The chemical problem at this site was how to cover a greasy, largely helical surface, rich in phenylalanine and leucine, while also finding partners for the charged side chains along its rim. The target was a PaaI family thioesterase from Vibrio, and the binder was a 92-residue minibinder. All structures and effects on binding described here were inferred by computation, and none was observed in an experiment.

Target sequence: MDYFSRILLAFFFRYLLNWFPAYRRAGARIRYLSSDFMCAQIELPCSWRTMNHYGFTWGGGIYAAIDPVYAVMLFKVFNGKYKILDKTAEINFLKPATSTLNAKFKLTKRRIDLIKSQVEKTGHYQCVMNIKLEDENGNTCARCKKVISIKRH

Starting binder sequence: HHEDDKPDDPNRVYLLMLAQPDSKGGLEVGEIFYNKKSKKMIFLHNGQRFSKKLKTAKEARKLLQKILNEAISSFSLFFGGKHPPIEIKPDN

In silico complex, binder last:
């Protein structure tokens, strides 16, 4: 697939996910998704629709905002060659979320090559993905550790 | 590239426009069209311009449909298979 087609594909995919009812109800938005699917950025505005009664963004919404992102990136990077399953997730809420939260997602070529090598050699590999959600002042409001299982079909 | 981007250009064949809210109260817009004179399929998004040389508008529609179908197919697979276990801990 050429560069123009990859740019359009990433734009369409991001558009579809941002309008998908489950993700939209979480209040999150994918602000950026690179054409190679190796980089993504999301934002989660603080909204009366997603606040708890203390005025803090609902913790379930915080997790929903980050839940699909690495799995989708890996699925697109490997072009569906491998089965990609979330195995576990651990999230810690470190500071109340009273403003827009942001998170960045990055895959490296070195990491992709390692995953590919291990899955081709042994049939499986488990990736640990760490995600920080930061407010507009740079404070870490939540931290998530996800274990993603990648397997040969 | 600038001449074939003008909205009143008679050589412009409209293909698709998608819009969604941005974080600043405006709209993020992607526009896709084909220019019969320059023989380019053009994508304008957030002040950036991407183009691909194609011989006909029919080829441009065909490519657009293929890419959109790929996005929808990938999206449908993603939506249907996502039910991870979650452990949520309170503030440390």
């Amino acid at each position: 697939m050429d560069y123009f087609s990859r740019i359009l594909l990433a734009f369409f995919f991001r558009y579809l996910l941002n309008w998908f009812p489950a993700y939209r109800r979480a209040g999150a938005r994918i602000r950026y998704l690179s054409s190679d699917f190796m980089c993504a950025q999301i934002e989660l505005p603080c909204s009366w629709r997603t606040m708890n009664h203390y005025g803090f963004t609902w913790g379930g919404g915080i997790y929903a905002a980050i839940d699909p992102v690495y799995a989708v990136m890996l699925f697109k990077v490997f072009n569906g060659k491998y089965k990609i399953l979330d195995k576990t997730a651990e999230i810690n809420f470190l500071k109340p979320a009273t403003s827009t939260l942001n998170a960045k997602f990055k895959l490296t070529k070195r990491r992709i090559d390692l995953i590919k090598s291990q899955v081709e050699k042994t049939g499986h590999y488990q990736c640990v993905m760490n995600i920080k959600l930061e407010d507009e002042n740079g404070n870490t409001c939540a931290r998530c550790k996800k274990v993603i299982s990648i397997k040969r079909h | 590239h600038h001449e074939d981007d003008k909205p009143d250009d008679p050589n412009r064949v409209y293909l698709l426009m998608l819009a969604q809210p941005d974080s600043k109260g405006g709209l993020e817009v992607g526009e896709i069209f084909y220019n019969k004179k320059s023989k380019k399929m053009i994508f304008l998004h957030n002040g950036q311009r991407f183009s691909k040389k194609l011989k006909t508008a029919k080829e441009a529609r065909k490519l657009l449909q293929k890419i959109l179908n790929e996005a929808i197919s990938s999206f449908s697979l993603f939506f249907g298979g996502k039910h991870p276990p979650i452990e949520i801990k309170p503030d440390n």

In the starting model, the binder's strands and first helix enclosed the target's N-terminal helical segment, including Phe4, Leu8, Phe11 and Phe12. Salt bridges reached target Asp2, Arg14, Arg29 and Lys76. Each mutant of the binder was made from, and compared with, the best design so far, called the reference.

Mutant 1 was Q20N+F79H. Binder Gln20, on the first strand, had packed against target Tyr15 and Trp19 and hydrogen-bonded to Asn18, while Phe79 on the helix had touched target Phe20. The modelled interface deteriorated sharply. Asn20 kept the hydrogen bond but no longer reached Trp19, and His79 still met Phe20. Shorter reach or a more polar ring on a greasy patch could each have been responsible.

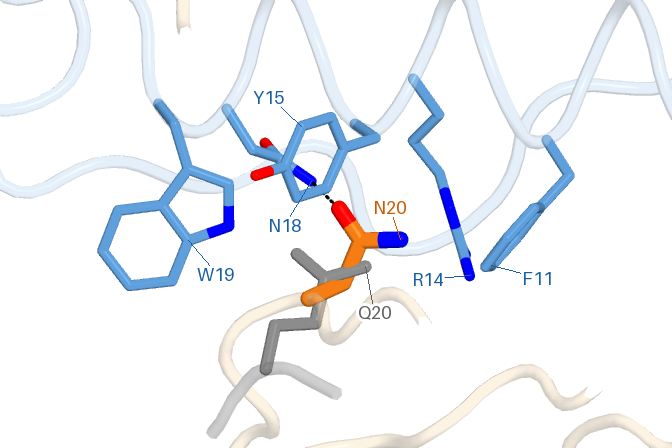
Q20N near target Tyr15, Asn18 and Trp19, with the old side chain in gray, the new one in orange and target residues in blue. In every panel, a dashed line is a polar contact in that particular model; a bond that most other predictions lack is treated as absent in the text.

Mutant 2, P21H, replaced a first-strand proline that lay against target Trp19 and made a backbone hydrogen bond to Arg29. There was a large deterioration in the modelled interface. The hydrogen bond survived, but neither His21 nor binder Gln20 packed on Trp19. Proline's compact, rigid ring had probably helped seat this stretch against the indole.

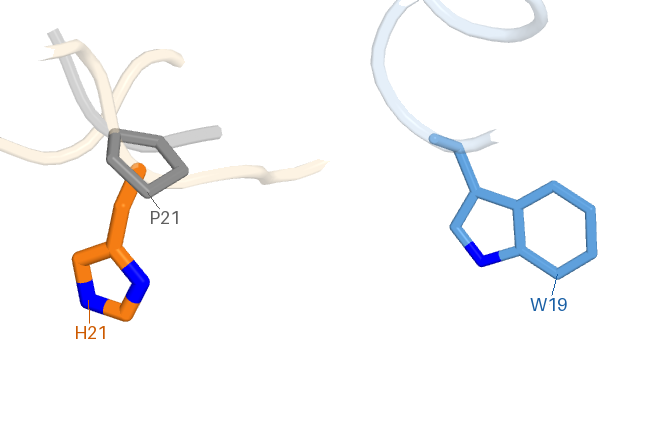
P21H beside target Trp19.

In mutant 3, E70H, the helix residue that changed had packed on target Leu9 and formed a salt bridge with Lys76. The modelled interface deteriorated severely, and the binder could not be placed reliably. Histidine lacks both the negative charge and the flexible stem of glutamate, and either difference may have mattered.

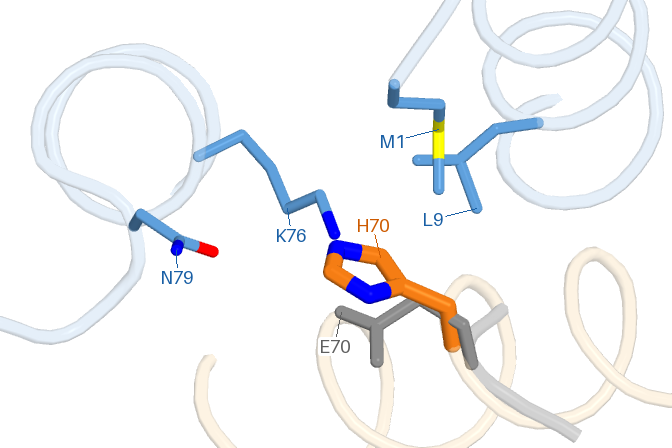
E70H, laid onto the reference pose, near target Leu9 and Lys76.

Mutant 4, I72S+F78V, altered the helix at Ile72, which grazed target Leu16, and Phe78, which rested on target Val72. The modelled interface deteriorated greatly, leaving no dependable binding mode. Both mutations removed hydrophobic bulk, possibly at a cost to the binder's own packing as well as to its contact with the target.

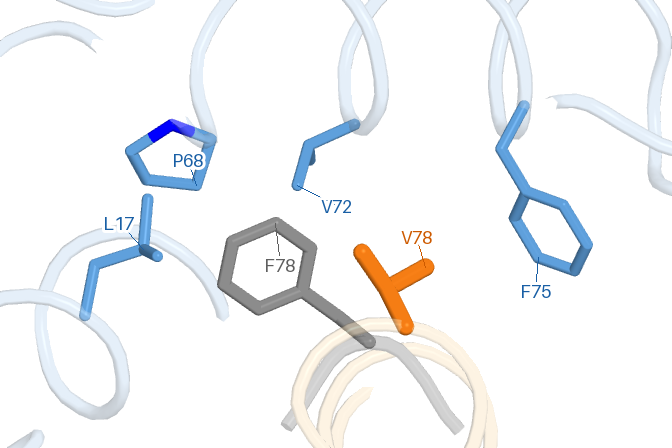
F78V among target Leu17, Pro68, Val72 and Phe75.

Mutant 5 carried E28Q+I32L on the second strand. Glu28 had formed salt bridges with target Arg14 and Arg29, and Ile32 had touched target Leu8 and Phe12. Marked deterioration of the modelled interface followed. Gln28 retained only a hydrogen bond to Arg14, and Leu32 touched only Leu8. A neutral amide cannot offset neighbouring arginines, which was a plausible cause, although the lost packing may have contributed.

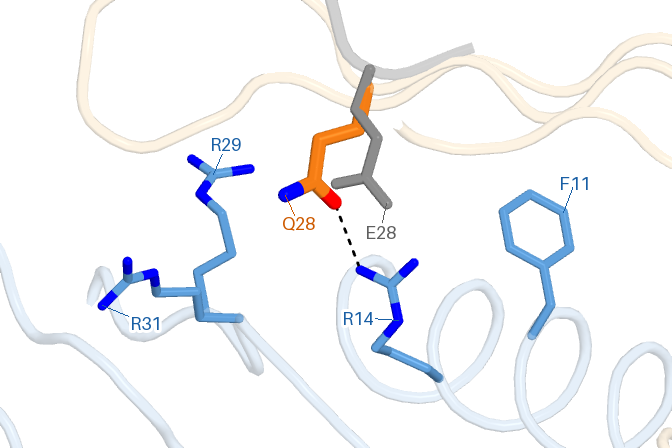
E28Q near target Arg14 and Arg29.

Mutant 6, S74D, changed a helix serine that hydrogen-bonded to target Lys76. The modelled interface improved, and this mutant became the reference. Asp74 formed a salt bridge with Lys76 and packed against target Phe13 and Phe75, while binder Ile86 gained contact with target Tyr15. The larger polar side chain apparently filled this edge of the site better while still engaging the lysine.

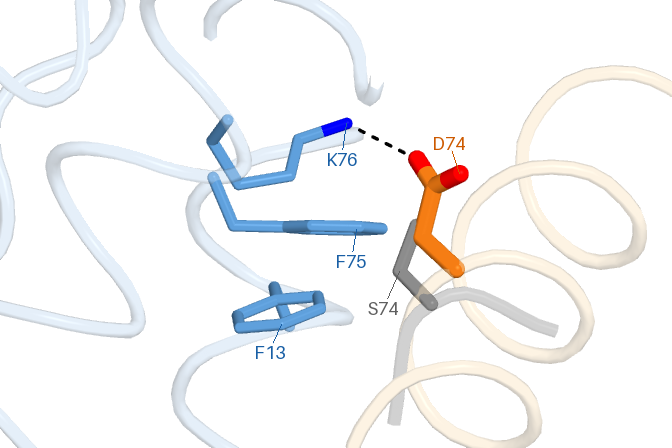
S74D with target Phe13, Phe75 and Lys76.

Mutant 7 combined L16W+D22N. Binder Leu16, on the first strand, had packed on target Phe12, whereas Asp22 only brushed target Arg29. The modelled interface deteriorated substantially. Trp16 found no stable partner, Asn22 remained marginal, and binder Leu77 and Ile86 lost their target contacts. The indole may have been too bulky for the space beside Phe12.

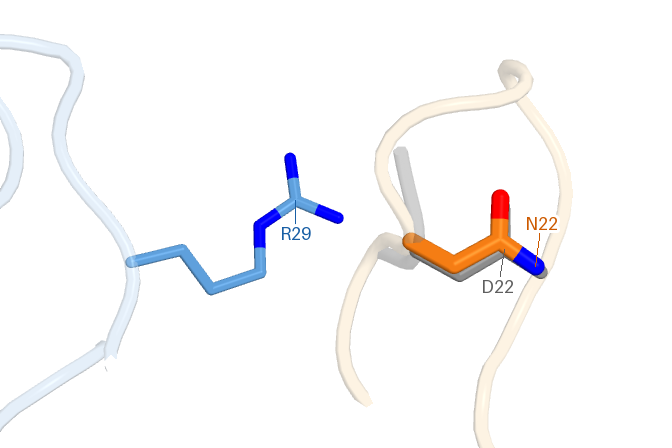
D22N beside target Arg29.

Mutant 8, F75L, concerned the binder's helix phenylalanine that lay against target Leu16, Leu17 and Phe20. The modelled interface deteriorated. Leu75 kept both leucines but touched target Phe13 instead of Phe20. The binder's first strand also shifted, leaving target Trp19 and exchanging its backbone bond to Arg29 for bonds to Arg31. Leucine was presumably too short to span the patch that the ring had covered.

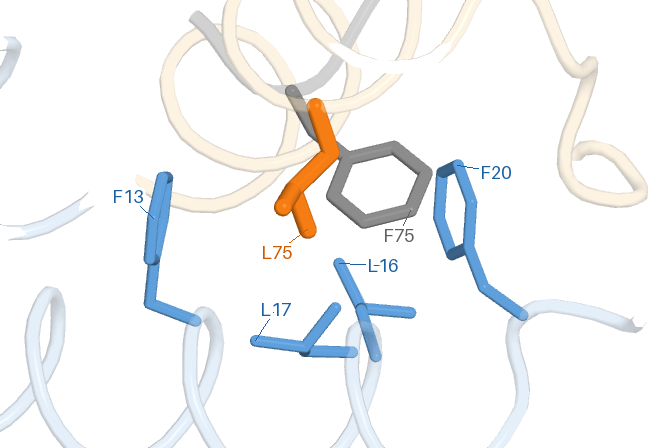
F75L among target Phe13, Leu16, Leu17 and Phe20.

Mutant 9 was P21A+I67A. Pro21 had contacted target Trp19 and Arg29, and Ile67 on the helix had nestled among target Ser5, Leu8, Leu9 and Phe12. The modelled interface deteriorated by a wide margin. Ala21 kept its backbone bond but lost Trp19, and Ala67 reached only Phe12. A cavity at position 67 was a likely cause, though the loss of proline was not separated from it.

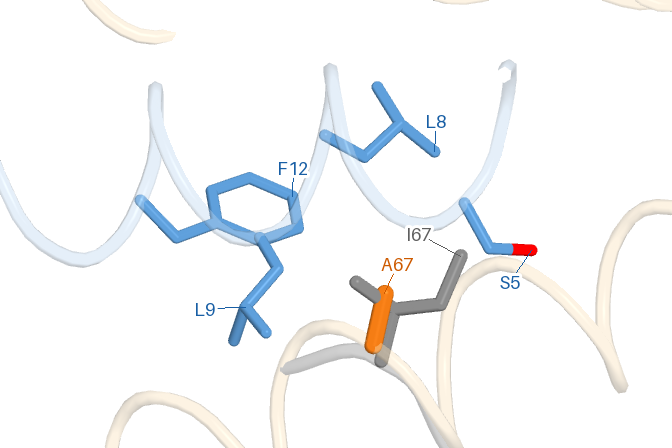
I67A facing target Ser5, Leu8, Leu9 and Phe12.

Mutant 10, P21Y+D74A, replaced the proline next to target Trp19 and the aspartate that paired with target Lys76 and touched Phe13 and Phe75. The modelled interface deteriorated drastically, and no credible pose emerged. Alanine could offer the lysine no polar partner, while tyrosine put a large ring where histidine had already fared poorly. Either might have sufficed.

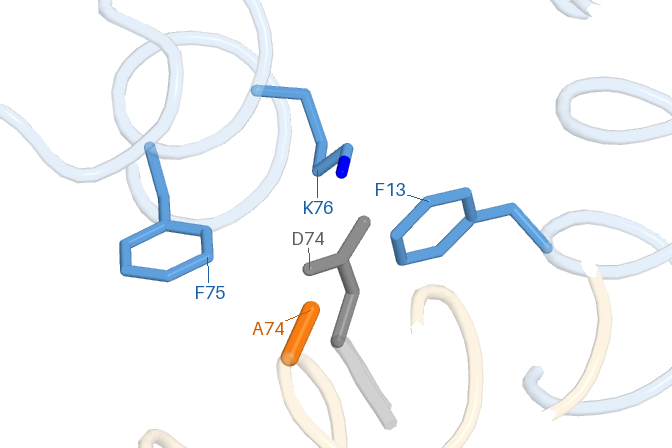
D74A near target Phe13, Phe75 and Lys76.

In mutant 11, G30S+F50W, the second-strand glycine had scarcely met target Phe11, and Phe50 on the fourth strand had covered target Tyr3, Phe4 and Ile7. Here the modelled interface deteriorated. Ser30 packed on Phe11, but Trp50 lost Tyr3, and binder Gln20 lost its hydrogen bond to target Asn18. Added bulk at either position may have disturbed an already close fit.

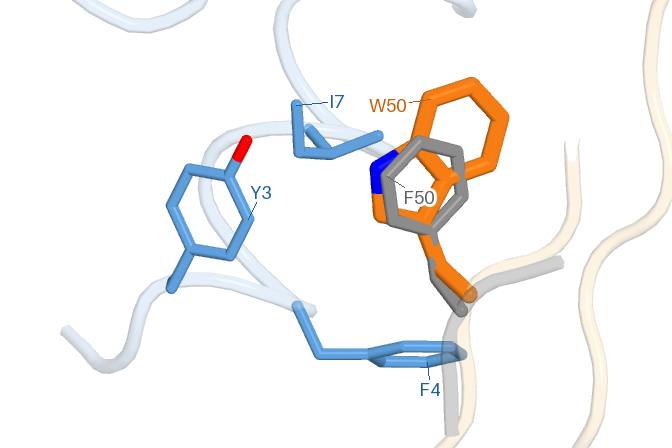
F50W against target Tyr3, Phe4 and Ile7.

Mutant 12 tested D22N alone, at the first-strand position that skirted target Arg29. The modelled interface deteriorated, though less than with L16W+D22N, suggesting that the tryptophan had carried a cost of its own. Asn22 was just as peripheral, and binder Ile86 left target Tyr15. The local contacts did not explain the result, but longer-range attraction between aspartate and arginine may have been lost.

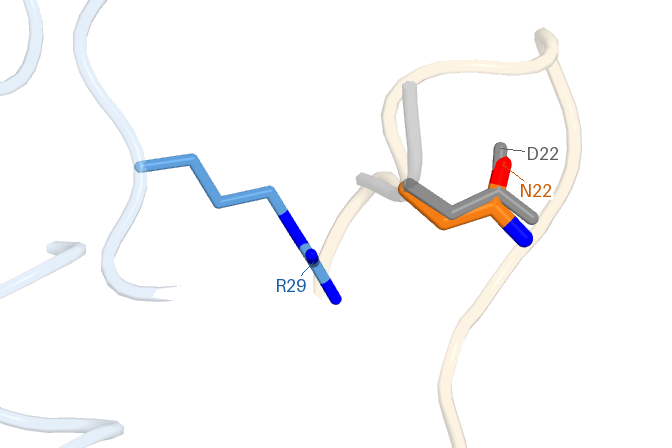
D22N next to target Arg29.

Mutant 13, A71K+F78D, changed helix residues Ala71, which touched target Phe12, and Phe78, which packed on target Ala71, Val72 and Phe75. The deterioration of the modelled interface was large, and the binder's position became uncertain. Both mutations put charges against nonpolar surface, where shedding water would probably be costly.

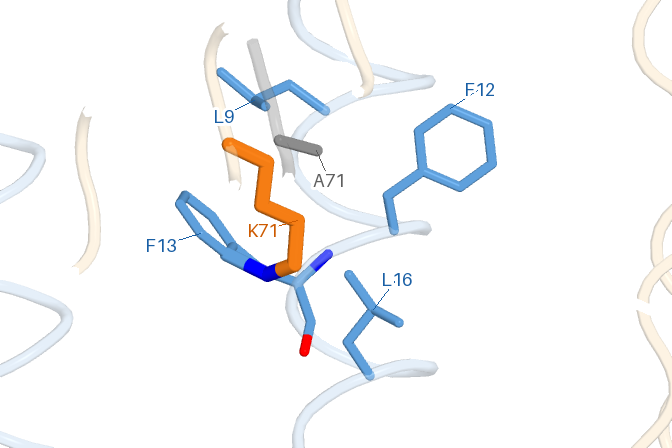
A71K near target Leu9, Phe12, Phe13 and Leu16.

Mutant 14 was H45N+K89L. His45, on the third strand, had packed on target Phe11 and hydrogen-bonded to Arg14, while Lys89, in the C-terminal loop, had no persistent target contact in the reference. The modelled interface improved, and both mutations joined S74D in the new reference. Asn45 preserved the histidine's interactions, and Leu89 had no lasting partner. Binder Ser23 gained target Glu43, whereas Gln20 and Pro21 lost target Trp19 and Leu77 lost target Phe75. These changes did not clearly explain the gain, and neither mutation could be credited alone.

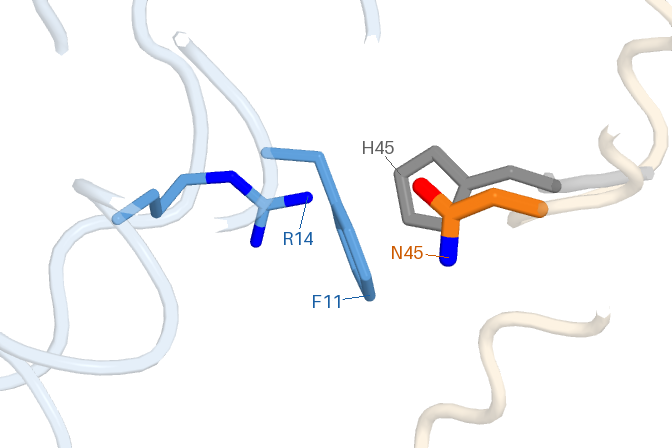
H45N with target Phe11 and Arg14.

Mutant 15 carried P21A+F50Y. Pro21 now contributed only its backbone bond to target Arg29, and Phe50 still covered target Tyr3, Phe4 and Ile7. The modelled interface was essentially unchanged, so the reference was retained. Tyr50 kept the same partners, Ala21 only grazed Arg29, and binder Ile32 lost target Phe12. Tyrosine seemed to preserve the fit of the ring, and proline may have mattered less once it no longer lay on Trp19.

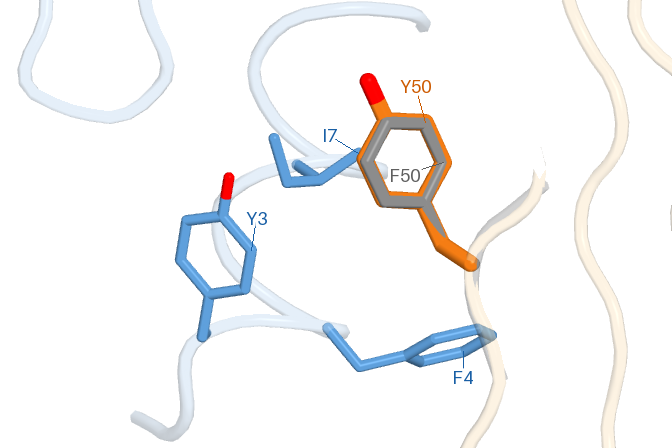
F50Y against target Tyr3, Phe4 and Ile7.

Mutant 16, D74N, neutralised the helix aspartate that packed on target Phe75 and formed a salt bridge with Lys76. The modelled interface held level, and Asp74 stayed in the reference. Asn74 made the same packing contacts and hydrogen-bonded to the lysine. The earlier gain over serine therefore probably owed more to size and hydrogen bonding than to charge.

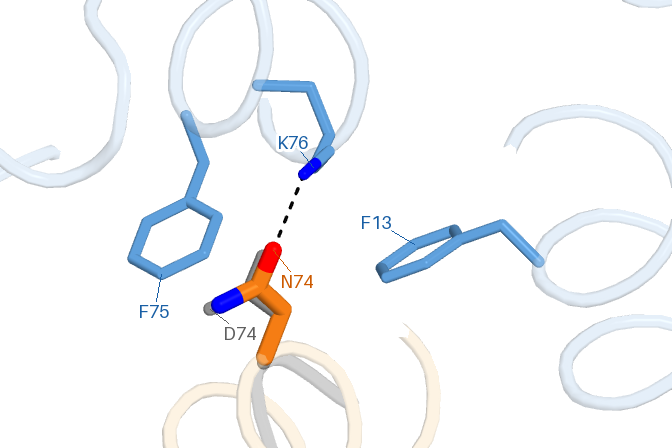
D74N near target Phe13, Phe75 and Lys76.

Mutant 17 was F43L+F75D. Phe43, on the third strand, had sat among target Phe4, Ile7, Leu8 and Phe11, and binder Phe75 had covered target Leu16, Leu17 and Phe20. The modelled interface deteriorated heavily, with no trustworthy arrangement of the chains. Since even leucine had been unfavorable at position 75, a carboxylate there was a likely culprit, and the effect of Leu43 remained unresolved.

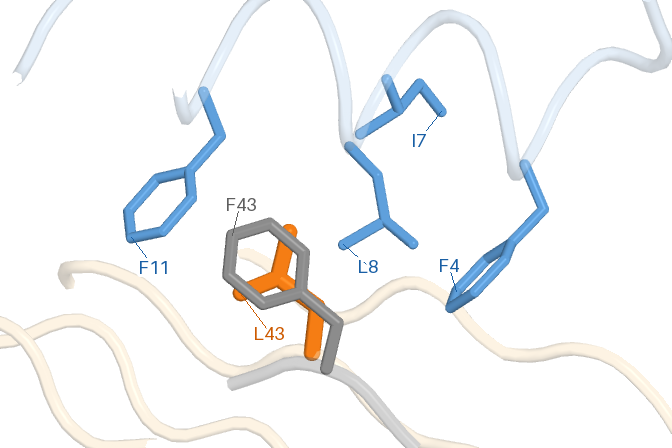
F43L among target Phe4, Ile7, Leu8 and Phe11.

Mutant 18, F50P+I67Q, replaced the ring over target Tyr3, Phe4 and Ile7 and the isoleucine among target Ser5, Leu8, Leu9 and Phe12. The modelled interface deteriorated sharply, and no well-defined complex was predicted. Proline may have disrupted the strand by removing a backbone hydrogen-bond donor, while glutamine would have brought a polar amide into a mostly greasy groove.

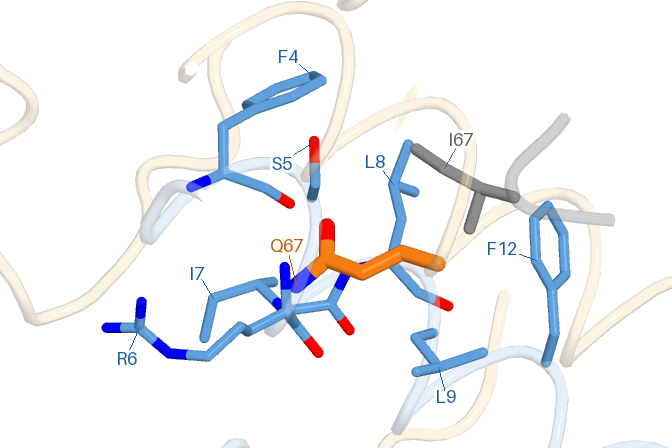
I67Q, laid onto the reference pose, near target Ser5, Leu8, Leu9 and Phe12.

The best design overall was mutant 14, which differed from the start by H45N+S74D+K89L. Its modelled interface was improved over the starting one and was predicted with confidence.

Final binder sequence: HHEDDKPDDPNRVYLLMLAQPDSKGGLEVGEIFYNKKSKKMIFLNNGQRFSKKLKTAKEARKLLQKILNEAISDFSLFFGGKHPPIEILPDN

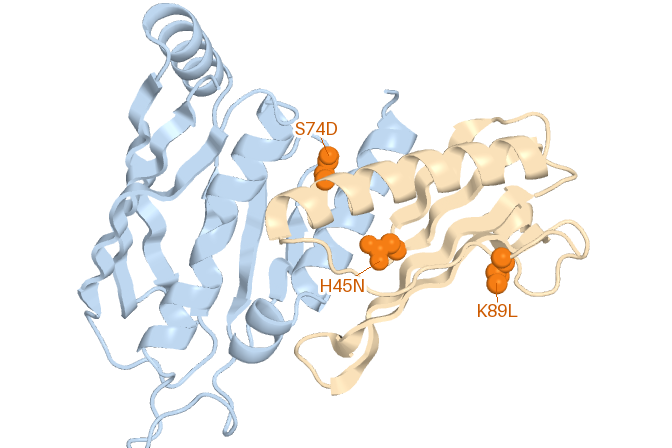
The final complex, with the target in pale blue, the binder in pale orange and side chains differing from the start as orange spheres.

The predictions favored a closely fitted hydrophobic centre. Binder Phe43 and Phe50 covered the start of the target's N-terminal helix, with tyrosine apparently acceptable at position 50. Binder Leu16, Leu18, Ile32, Leu64, Ile67 and Leu68 surrounded target Phe12, and binder Phe75, Phe78 and Phe79 covered the patch formed by target Leu17, Phe20 and Val72. The case for an aromatic ring was clearest at binder position 75, since other central positions were changed only in pairs or not at all.

At the rim, the predictions favored acidic binder residues at 22 and, less certainly, 28, near the target's arginines. They also favored glutamate over histidine at 70, and aspartate or asparagine at 74 facing target Lys76. Asparagine at 45 could serve target Arg14, and compact residues suited position 21. On this computed evidence, the changes to avoid were charged or polar groups in the greasy centre, shrinkage of its large side chains, tryptophan where the fit was already close, proline in the fourth strand, and loss of acidic groups near the arginines.